# Designing a minibinder for a DUF2591 domain-containing protein

The target is a DUF2591 domain-containing protein from unclassified Caudoviricetes.

Target sequence: MSEMVEAPVSELEGPALDWAVANVELITVGIAEPQYENGYRVYQTFCRVDYKYSPSTDWSLCGPLIEKHIDGFGSLAGRTEWEAYCWGSEVTRATLYFEQGPNPLIAACRAIVAAKLGDTVMVPKELC

Starting binder sequence: NSSGGPVKSDEQLIRAAQLSLRGRILRGQIDIDDIIEKVRMLFALAKDPERLYNALMEVVEEYLKDPALRAELARRIREVYEEAKAQ

The predicted pose of the binder on its target:
Amino acid sequence: MSEMVEAPVSELEGPALDWAVANVELITVGIAEPQYENGYRVYQTFCRVDYKYSPSTDWSLCGPLIEKHIDGFGSLAGRTEWEAYCWGSEVTRATLYFEQGPNPLIAACRAIVAAKLGDTVMVPKELC
Amino acid sequence: NSSGGPVKSDEQLIRAAQLSLRGRILRGQIDIDDIIEKVRMLFALAKDPERLYNALMEVVEEYLKDPALRAELARRIREVYEEAKAQ
């Protein structure tokens, strides 16, 4: 089992962020060394086939998440930064969460993770 | 936390409210009951409900061109604002 580390959601990116999103969505995922890519990746397995799970870089995965969770997002500073807003899902956390990122996918994924899991999350060390 | 977390200011809340409402209007998917549920949640967080009200109406008046929908949404937002003021 991978060693877990605590990471601030506002700093998550790449596979670590993808992992955290999978946890929000209650998706079972694994971690694999990439054969032709730099760094590790997060994947889902269906019928013995591994599919990359990368909502932080793949609009086809992120779009449905934005539709489901994001209450608003837009660009900052002439489109060099993006912001996203997501409501917390529980009565005791019935407040609005804010996150930023260098593109809409990272901002949205961070906002979703923060709203549903909090300001910090545990992620596998090798994804950091 | 400089870049994220719970929204802590009316300025941030207002920006979120305007982005959310404008996005709904521009997509053309206007469910007034759903919008009002979210507006009510926003007013529960606002420290200055008049600023939030004015910001929401700015978006309605600028982006919602259908006169019947604009009038109904404006009426419903005003009702939520008056309820928030009374508490």
């Amino acid at each position: 089992m991978s060693e877990m580390v605590e990471a601030p959601v506002s700093e998550l990116e790449g596979p670590a962020l993808d992992w955290a999103v999978a946890n929000v969505e209650l998706i079972t995922v694994g971690i694999a060394e990439p054969q032709y890519e730099n760094g590790y990746r997060v994947y889902q397995t269906f019928c013995r086939v591994d599919y990359k799970y990368s909502p932080s870089t793949d609009w086809s995965l992120c779009g449905p998440l934005i539709e489901k969770h994001i209450d608003g997002f837009g660009s900052l500073a002439g489109r060099t930064e993006w912001e996203a807003y997501c409501w917390g899902s529980e009565v005791t956390r019935a407040t609005l969460y804010f996150e930023q990122g260098p593109n809409p996918l990272i901002a949205a994924c961070r906002a979703i993770v923060a709203a549903k899991l909090g300001d910090t999350v545990m992620v596998p060390k090798e994804l950091c | 936390n400089s870049s994220g977390g719970p929204v802590k200011s009316d300025e941030q809340l207002i920006r979120a409210a305007q982005l959310s409402l404008r996005g709904r209007i521009l997509r053309g998917q206007i469910d007034i009951d759903d919008i009002i549920e979210k507006v009510r949640m926003l007013f529960a967080l606002a420290k200055d409900p008049e600023r939030l009200y004015n910001a929401l109406m700015e978006v309605v008046e600028e982006y919602l061109k259908d006169p019947a929908l604009r009038a109904e949404l404006a009426r419903r937002i005003r009702e939520v604002y008056e309820e928030a003021k009374a508490q």

All structures and outcomes here are computed predictions, and none has been confirmed by experiment.

## Helices 1 and 2 and the target's strands

How would Gln12→Phe in the binder change the predicted interaction with the target?

It would weaken it. Gln12, in helix 1, rests against the target's Phe98, and phenylalanine does the same without finding a new partner. Nearby, the binder's Arg15 loses its hydrogen bond to the backbone of the target's Ser75. The binder's Val7 and Lys38 gain some packing, but it apparently does not compensate. The starting design remains the parent sequence, on which the next step builds.

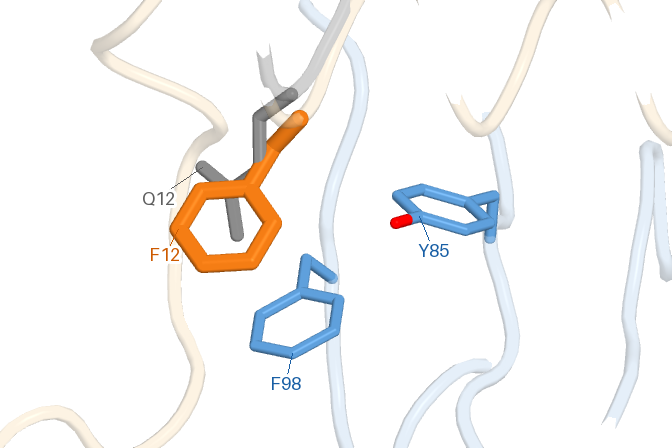
Gln12→Phe beside the target's Tyr85 and Phe98, with the old side chain in gray, the new one in orange and target residues in blue. In every panel, a dashed line is a polar contact in that particular model; the text counts only contacts that most of the models share.

Do Leu19→Phe and Leu42→Tyr together make a better or a worse binder in the prediction?

A better one. In helix 1, Leu19 touches the target's Phe73 and Glu83, whereas phenylalanine spreads across Gly72, Phe73, Gly74 and Tyr85. Glycines leave a strand's backbone exposed, which plausibly suits a flat ring. In helix 2, Tyr42 keeps leucine's contact with the target's Trp87 and also reaches Asp71, forming a hydrogen bond that a leucine side chain cannot make.

The pair wins even though the binder's Arg15 loses some contacts, and neither substitution can be credited alone. Both enter the parent sequence.

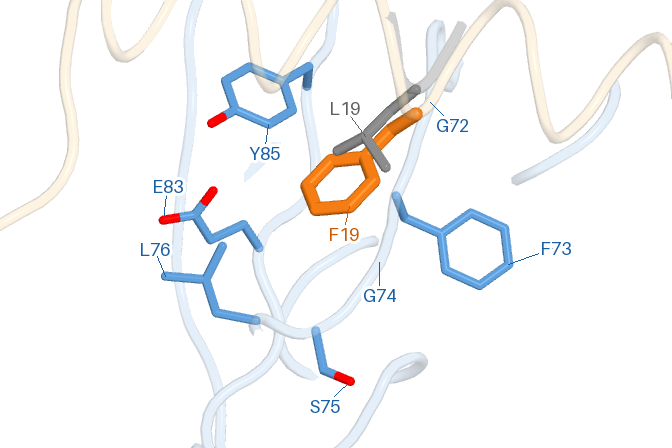
Leu19→Phe with the target's Gly72 to Leu76, Glu83 and Tyr85.

## The N-terminal loop

Relative to the parent sequence, is the Asn1→Ser variant predicted to bind more tightly or more loosely?

Neither; it is comparable. The binder's first residue makes no lasting contact with the target as either amino acid. The binder's Val7 slips off the target's Phe98 at no evident cost. Asn1 stays.

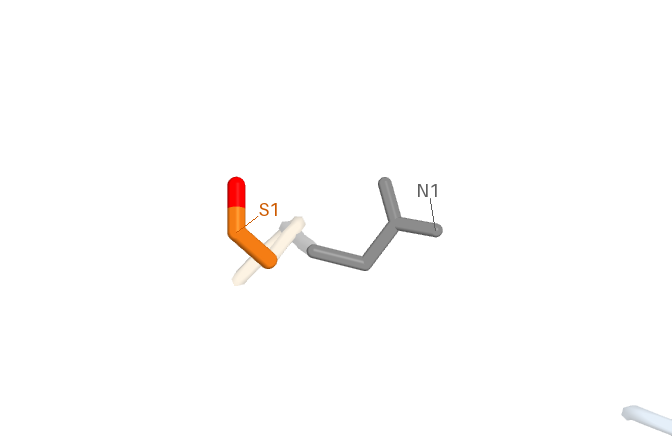
Asn1→Ser, with no target residue near enough to be drawn.

Would Gly5→Trp be expected to improve the binder?

Probably not; it looks far worse. The backbone of the binder's Gly5 hydrogen-bonds to that of the target's Phe98, pairing the loop with a target strand. Tryptophan loses this bond and only grazes the target's Leu96, Tyr97, Phe98 and Asp119, while the binder's Val7 loses touch with Phe98. The pairing may depend on glycine's small size or unusual backbone freedom. The substitution is dropped.

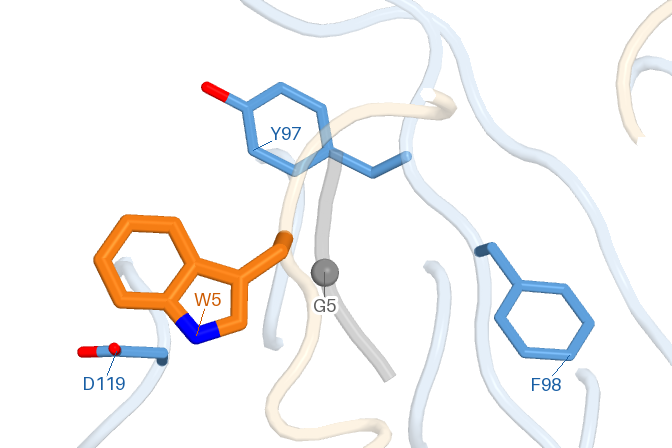
Gly5→Trp near the target's Tyr97, Phe98 and Asp119.

Would Gly5→Glu be a gain or a loss for predicted binding?

A loss. The backbone bond to the target's Phe98 disappears again, and the new carboxylate lies close to the like charge of the target's Asp119. Repulsion may contribute, but uncharged tryptophan also breaks the bond, so giving up glycine is the likelier common cause. Gly5 is retained.

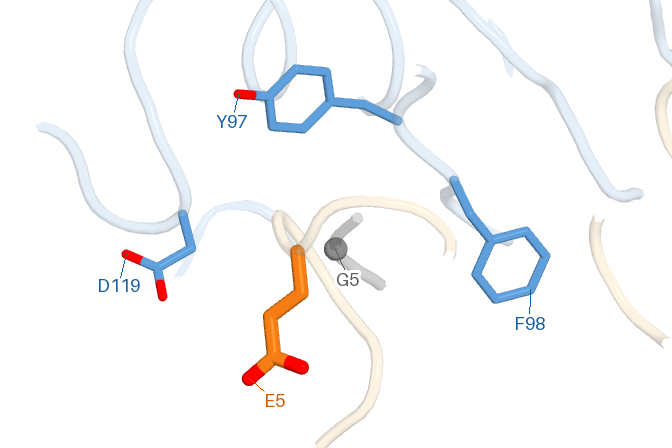
Gly5→Glu near the target's Tyr97, Phe98 and Asp119.

How would Ser3→Leu combined with Leu13→Val change the modelled interaction?

It would weaken it. The binder's Ser3 only brushes the target's Ser10 and Phe98, and leucine adds no more than a glancing touch of Gln100. In helix 1, Leu13 lightly touches the target's Leu96, which the shorter valine no longer does, and neighboring Gln12 loses its packing against the target's Tyr85. Valine also favors helices less than leucine does, but the cost cannot be assigned to either substitution. Neither is kept.

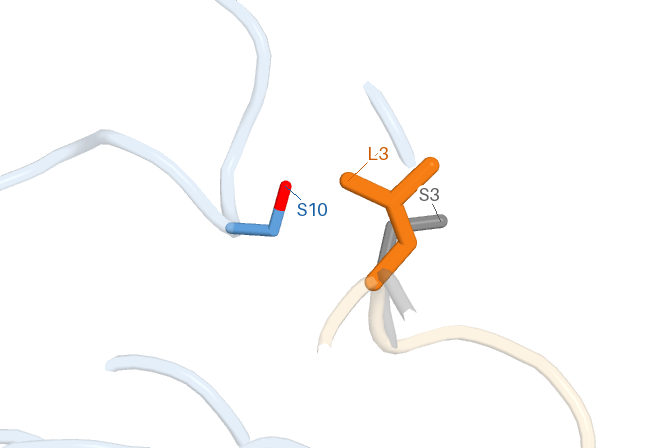
Ser3→Leu beside the target's Ser10.

## Helix 1 and the surface around the target's Tyr85

Does Gln12→Glu give a better or a worse binder in the prediction?

A far worse one. In the current parent sequence, Gln12 lies against both Tyr85 and Phe98 of the target, while glutamate keeps only Phe98. The two side chains are nearly the same shape, which points to chemistry as the cause. A negative charge is probably costly beside these aromatic rings and near the target's acidic Glu83. Gln12 stays.

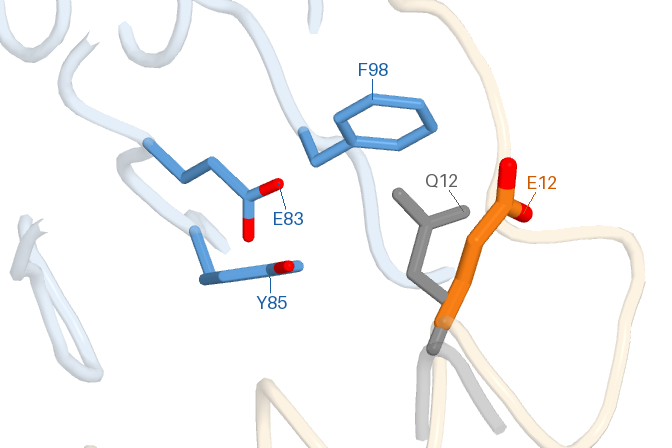
Gln12→Glu with the target's Glu83, Tyr85 and Phe98.

Is the Gln12→Trp variant predicted to bind more tightly or more loosely than the parent sequence?

More loosely. Tryptophan keeps glutamine's contacts with the target's Tyr85 and Phe98 and adds Glu83, so the contacts alone do not explain the result. With phenylalanine and glutamate also faring worse, the position seems to prefer a neutral, polar side chain of moderate size. The parent sequence is unchanged.

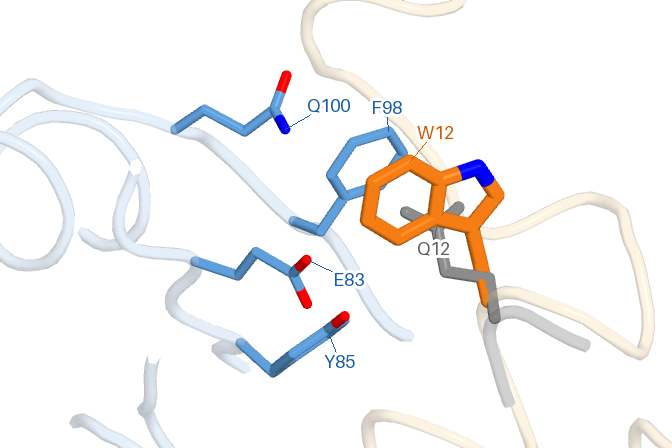
Gln12→Trp with the target's Glu83, Tyr85, Phe98 and Gln100.

Would Ala16→Glu be expected to make the binder better?

Probably not; it looks far worse. The binder's Ala16 sits in helix 1 with its methyl group against the target's Tyr85. With glutamate there, the prediction cannot place the binder reliably, so no new contacts can be described. A reasonable inference is that a long, charged side chain does not fit where the helix comes so close to the target. It is not adopted.

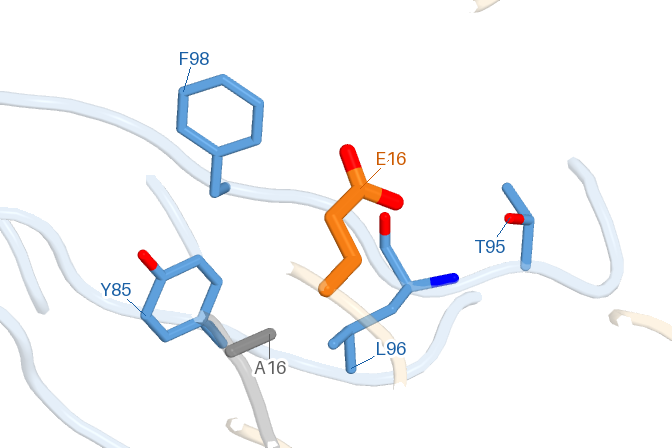
Ala16→Glu with the target's Tyr85, Thr95, Leu96 and Phe98.

Would Val7→Thr together with Ala16→Lys be a gain or a loss for predicted binding?

A large loss, again with no trustworthy arrangement of the complex. In the parent sequence, the binder's Val7 nestles against the target's Tyr85, Leu96 and Phe98 and shares a backbone hydrogen bond with Leu96. Threonine would bring a hydroxyl into that hydrophobic patch, while lysine would put a long, charged chain where Ala16 meets Tyr85. Either could be responsible, although crowding at position 16 would also fit the glutamate result. Both are discarded.

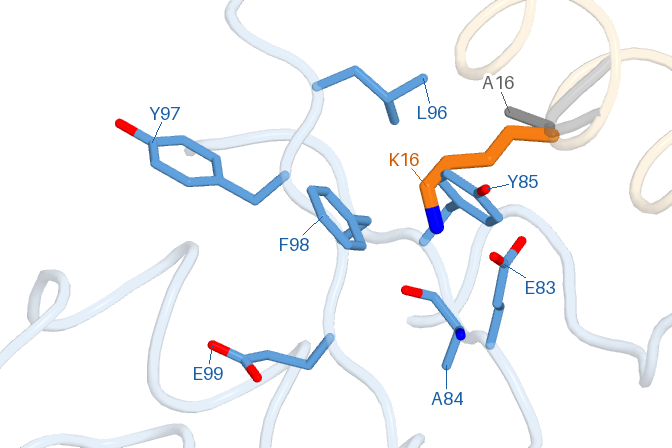
Ala16→Lys, with the variant laid onto the earlier design's pose, beside the target's Glu83 to Tyr85 and Leu96 to Glu99.

How would Ala16→Gly change the predicted interaction with the target?

It would strengthen it. Alanine presses against the target's Tyr85, whereas glycine only skims Tyr85 and Asp71. The new contacts come from neighbors: the binder's Gln12 gains a backbone hydrogen bond to Tyr85, and its Arg15 regains packing against the target's Glu83. Glycine usually destabilizes a helix, but here removing the methyl group may let helix 1 settle more snugly, consistent with the poor showing of larger residues. Gly16 joins the parent sequence.

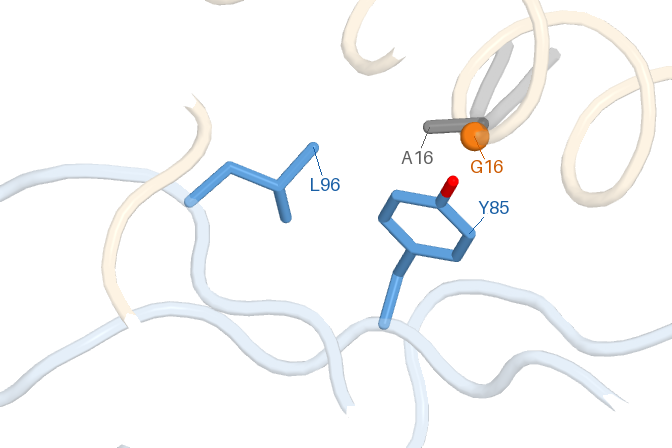
Ala16→Gly beside the target's Tyr85 and Leu96.

Do Phe19→Met and Leu45→Phe together make a better or a worse binder in the prediction?

A worse one. The binder's Phe19 now covers the target's Gly72 to Ser75 as well as Tyr85, and methionine gives up Gly72 and Ser75. In helix 2, Phe45 keeps leucine's contact with the target's Trp87 and adds Thr95. The binder's Gln12 also loses its backbone hydrogen bond to Tyr85. Losing the broad ring at position 19 is a plausible cause, but the two substitutions are not tested separately. Phe19 and Leu45 stay.

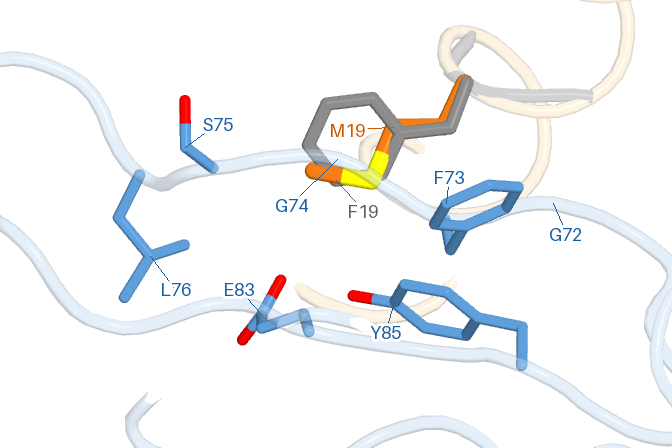
Phe19→Met with the target's Gly72 to Leu76, Glu83 and Tyr85.

## The loop and helices 3 and 4

Relative to the parent sequence that now carries Gly16, is the Asn1→Ser variant predicted to bind more tightly or more loosely?

Neither; the predicted affinity is about the same. As before, the binder's first residue does not engage the target in either form, and its Val7 leaves the target's Phe98 without a noticeable penalty. Serine is not adopted.

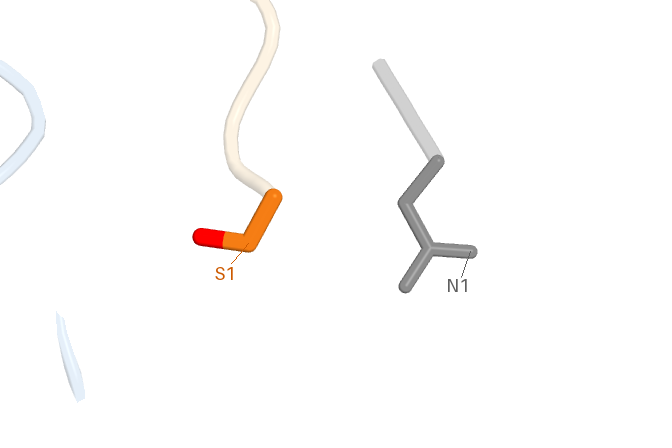
Asn1→Ser, with the old binder laid onto the new pose and no target residue close enough to draw.

Would Asn1→Ser plus Met57→Leu be expected to improve the binder?

Probably not; it looks unchanged. Neither the binder's N-terminus nor position 57, in helix 3, has a persistent contact with the target before or after, and leucine preserves methionine's hydrophobic character. A hydrogen bond appears between the binder's Gln12 and the target's Glu83 but brings no clear benefit. The parent sequence stands.

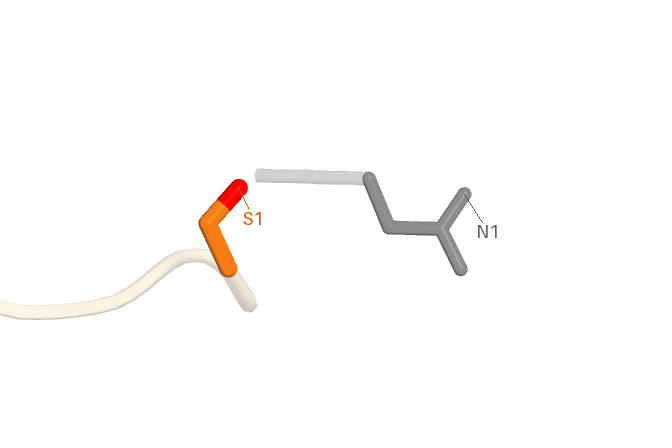
Asn1→Ser in the paired variant, with the old binder laid onto the new pose and no target residue within drawing range.

Would Arg70→Lys be a gain or a loss for predicted binding?

Neither one. This substitution in the binder's helix 4 preserves the positive charge, and neither side chain forms a stable contact with the target, so there is little to gain or lose. Arg70 stays.

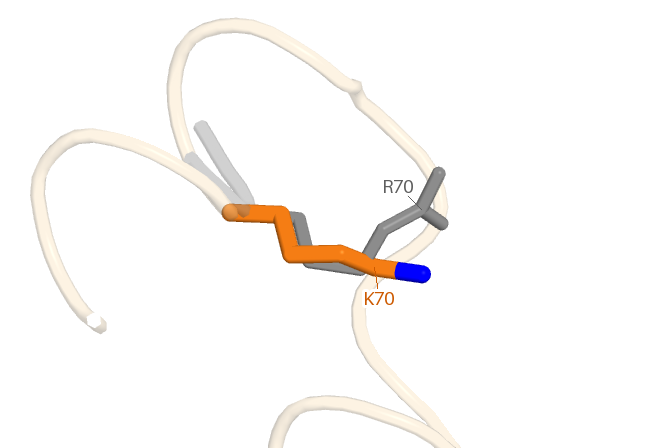
Arg70→Lys, with no target residue close enough to appear.

How would Met57→Leu with Glu83→Arg, both in the binder, change the modelled interaction?

It likely wouldn't change it. The binder's Glu83 lies in helix 4 and is distinct from the target's residue of the same name. Positions 57 and 83 stay out of the interface before and after, which probably explains why even a charge reversal goes unnoticed. Neither substitution is carried forward.

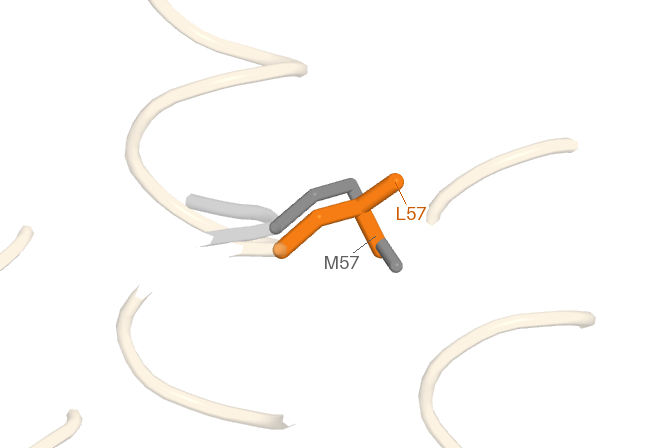
Met57→Leu, with no target residue near enough to show.

Do Ser9→Asn and Glu83→Arg in the binder make it better or worse in the prediction?

Neither; it stays comparable. Position 9, in the loop before helix 1, makes no consistent contact with the target as serine or asparagine, and position 83 again makes none. The binder's Val7 loses its contact with the target's Phe98, once more without apparent harm. The parent sequence is retained.

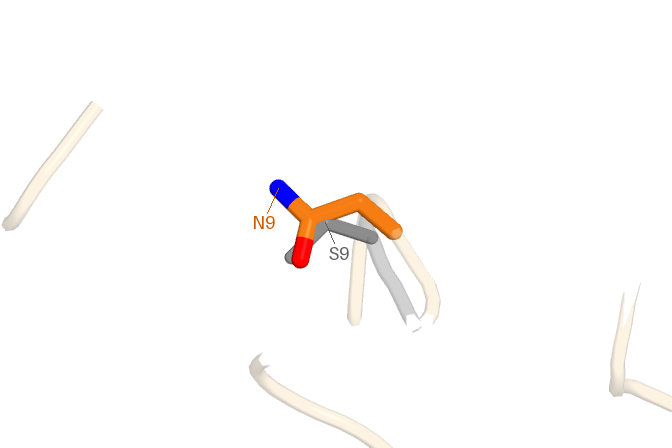
Ser9→Asn, with no target residue close enough to be drawn.

## What the target wants from a binder

The best design carries Ala16→Gly, Leu19→Phe and Leu42→Tyr. It is predicted to bind far better than the starting design, and its interface is modelled with confidence.

Final binder sequence: NSSGGPVKSDEQLIRGAQFSLRGRILRGQIDIDDIIEKVRMYFALAKDPERLYNALMEVVEEYLKDPALRAELARRIREVYEEAKAQ

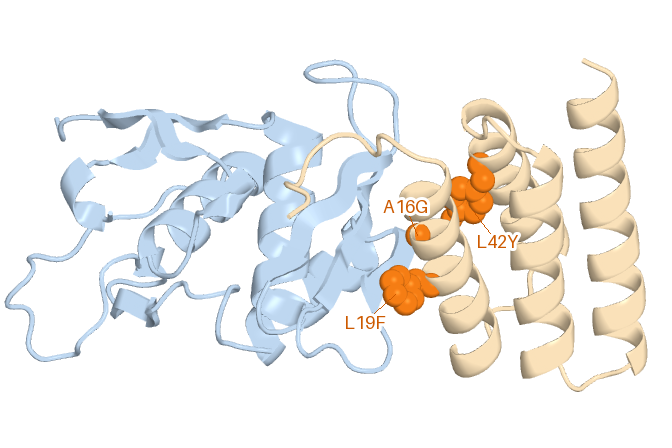
The whole final complex, with the target in pale blue, the binder in pale orange and the side chains that differ from the start as orange spheres.

In the binder's loop, the predictions favor keeping Gly5 and Val7, whose backbones pair with the target's Phe98 and Leu96. Val7 also supplies hydrophobic packing, and Pro6 between them rests against the target's Arg93 and Tyr97.

In helix 1, they favor neutral, polar glutamine at position 12 and glycine at position 16, both facing the target's Tyr85, with an aromatic ring at position 19 over the target's Gly72 to Ser75. The binder's Arg15 forms a salt bridge with the target's Glu83, and its Ser20 hydrogen-bonds to the backbone of the target's Asp71.

In helix 2, Met41, Tyr42 and Leu45 gather against the target's Trp87, while Lys38 and Tyr42 meet the target's Asp71 with a salt bridge and a hydrogen bond. Phe19 and Tyr42 are supported as a pair, and the roles of Pro6, Arg15, Ser20, Lys38 and Met41 rest on modelled contacts alone.

The substitutions tried at binder positions 1, 9, 57, 70 and 83 make little predicted difference. The predictions argue against bulk or negative charge at position 5, aromatic or acidic residues at position 12, and long, charged side chains at position 16.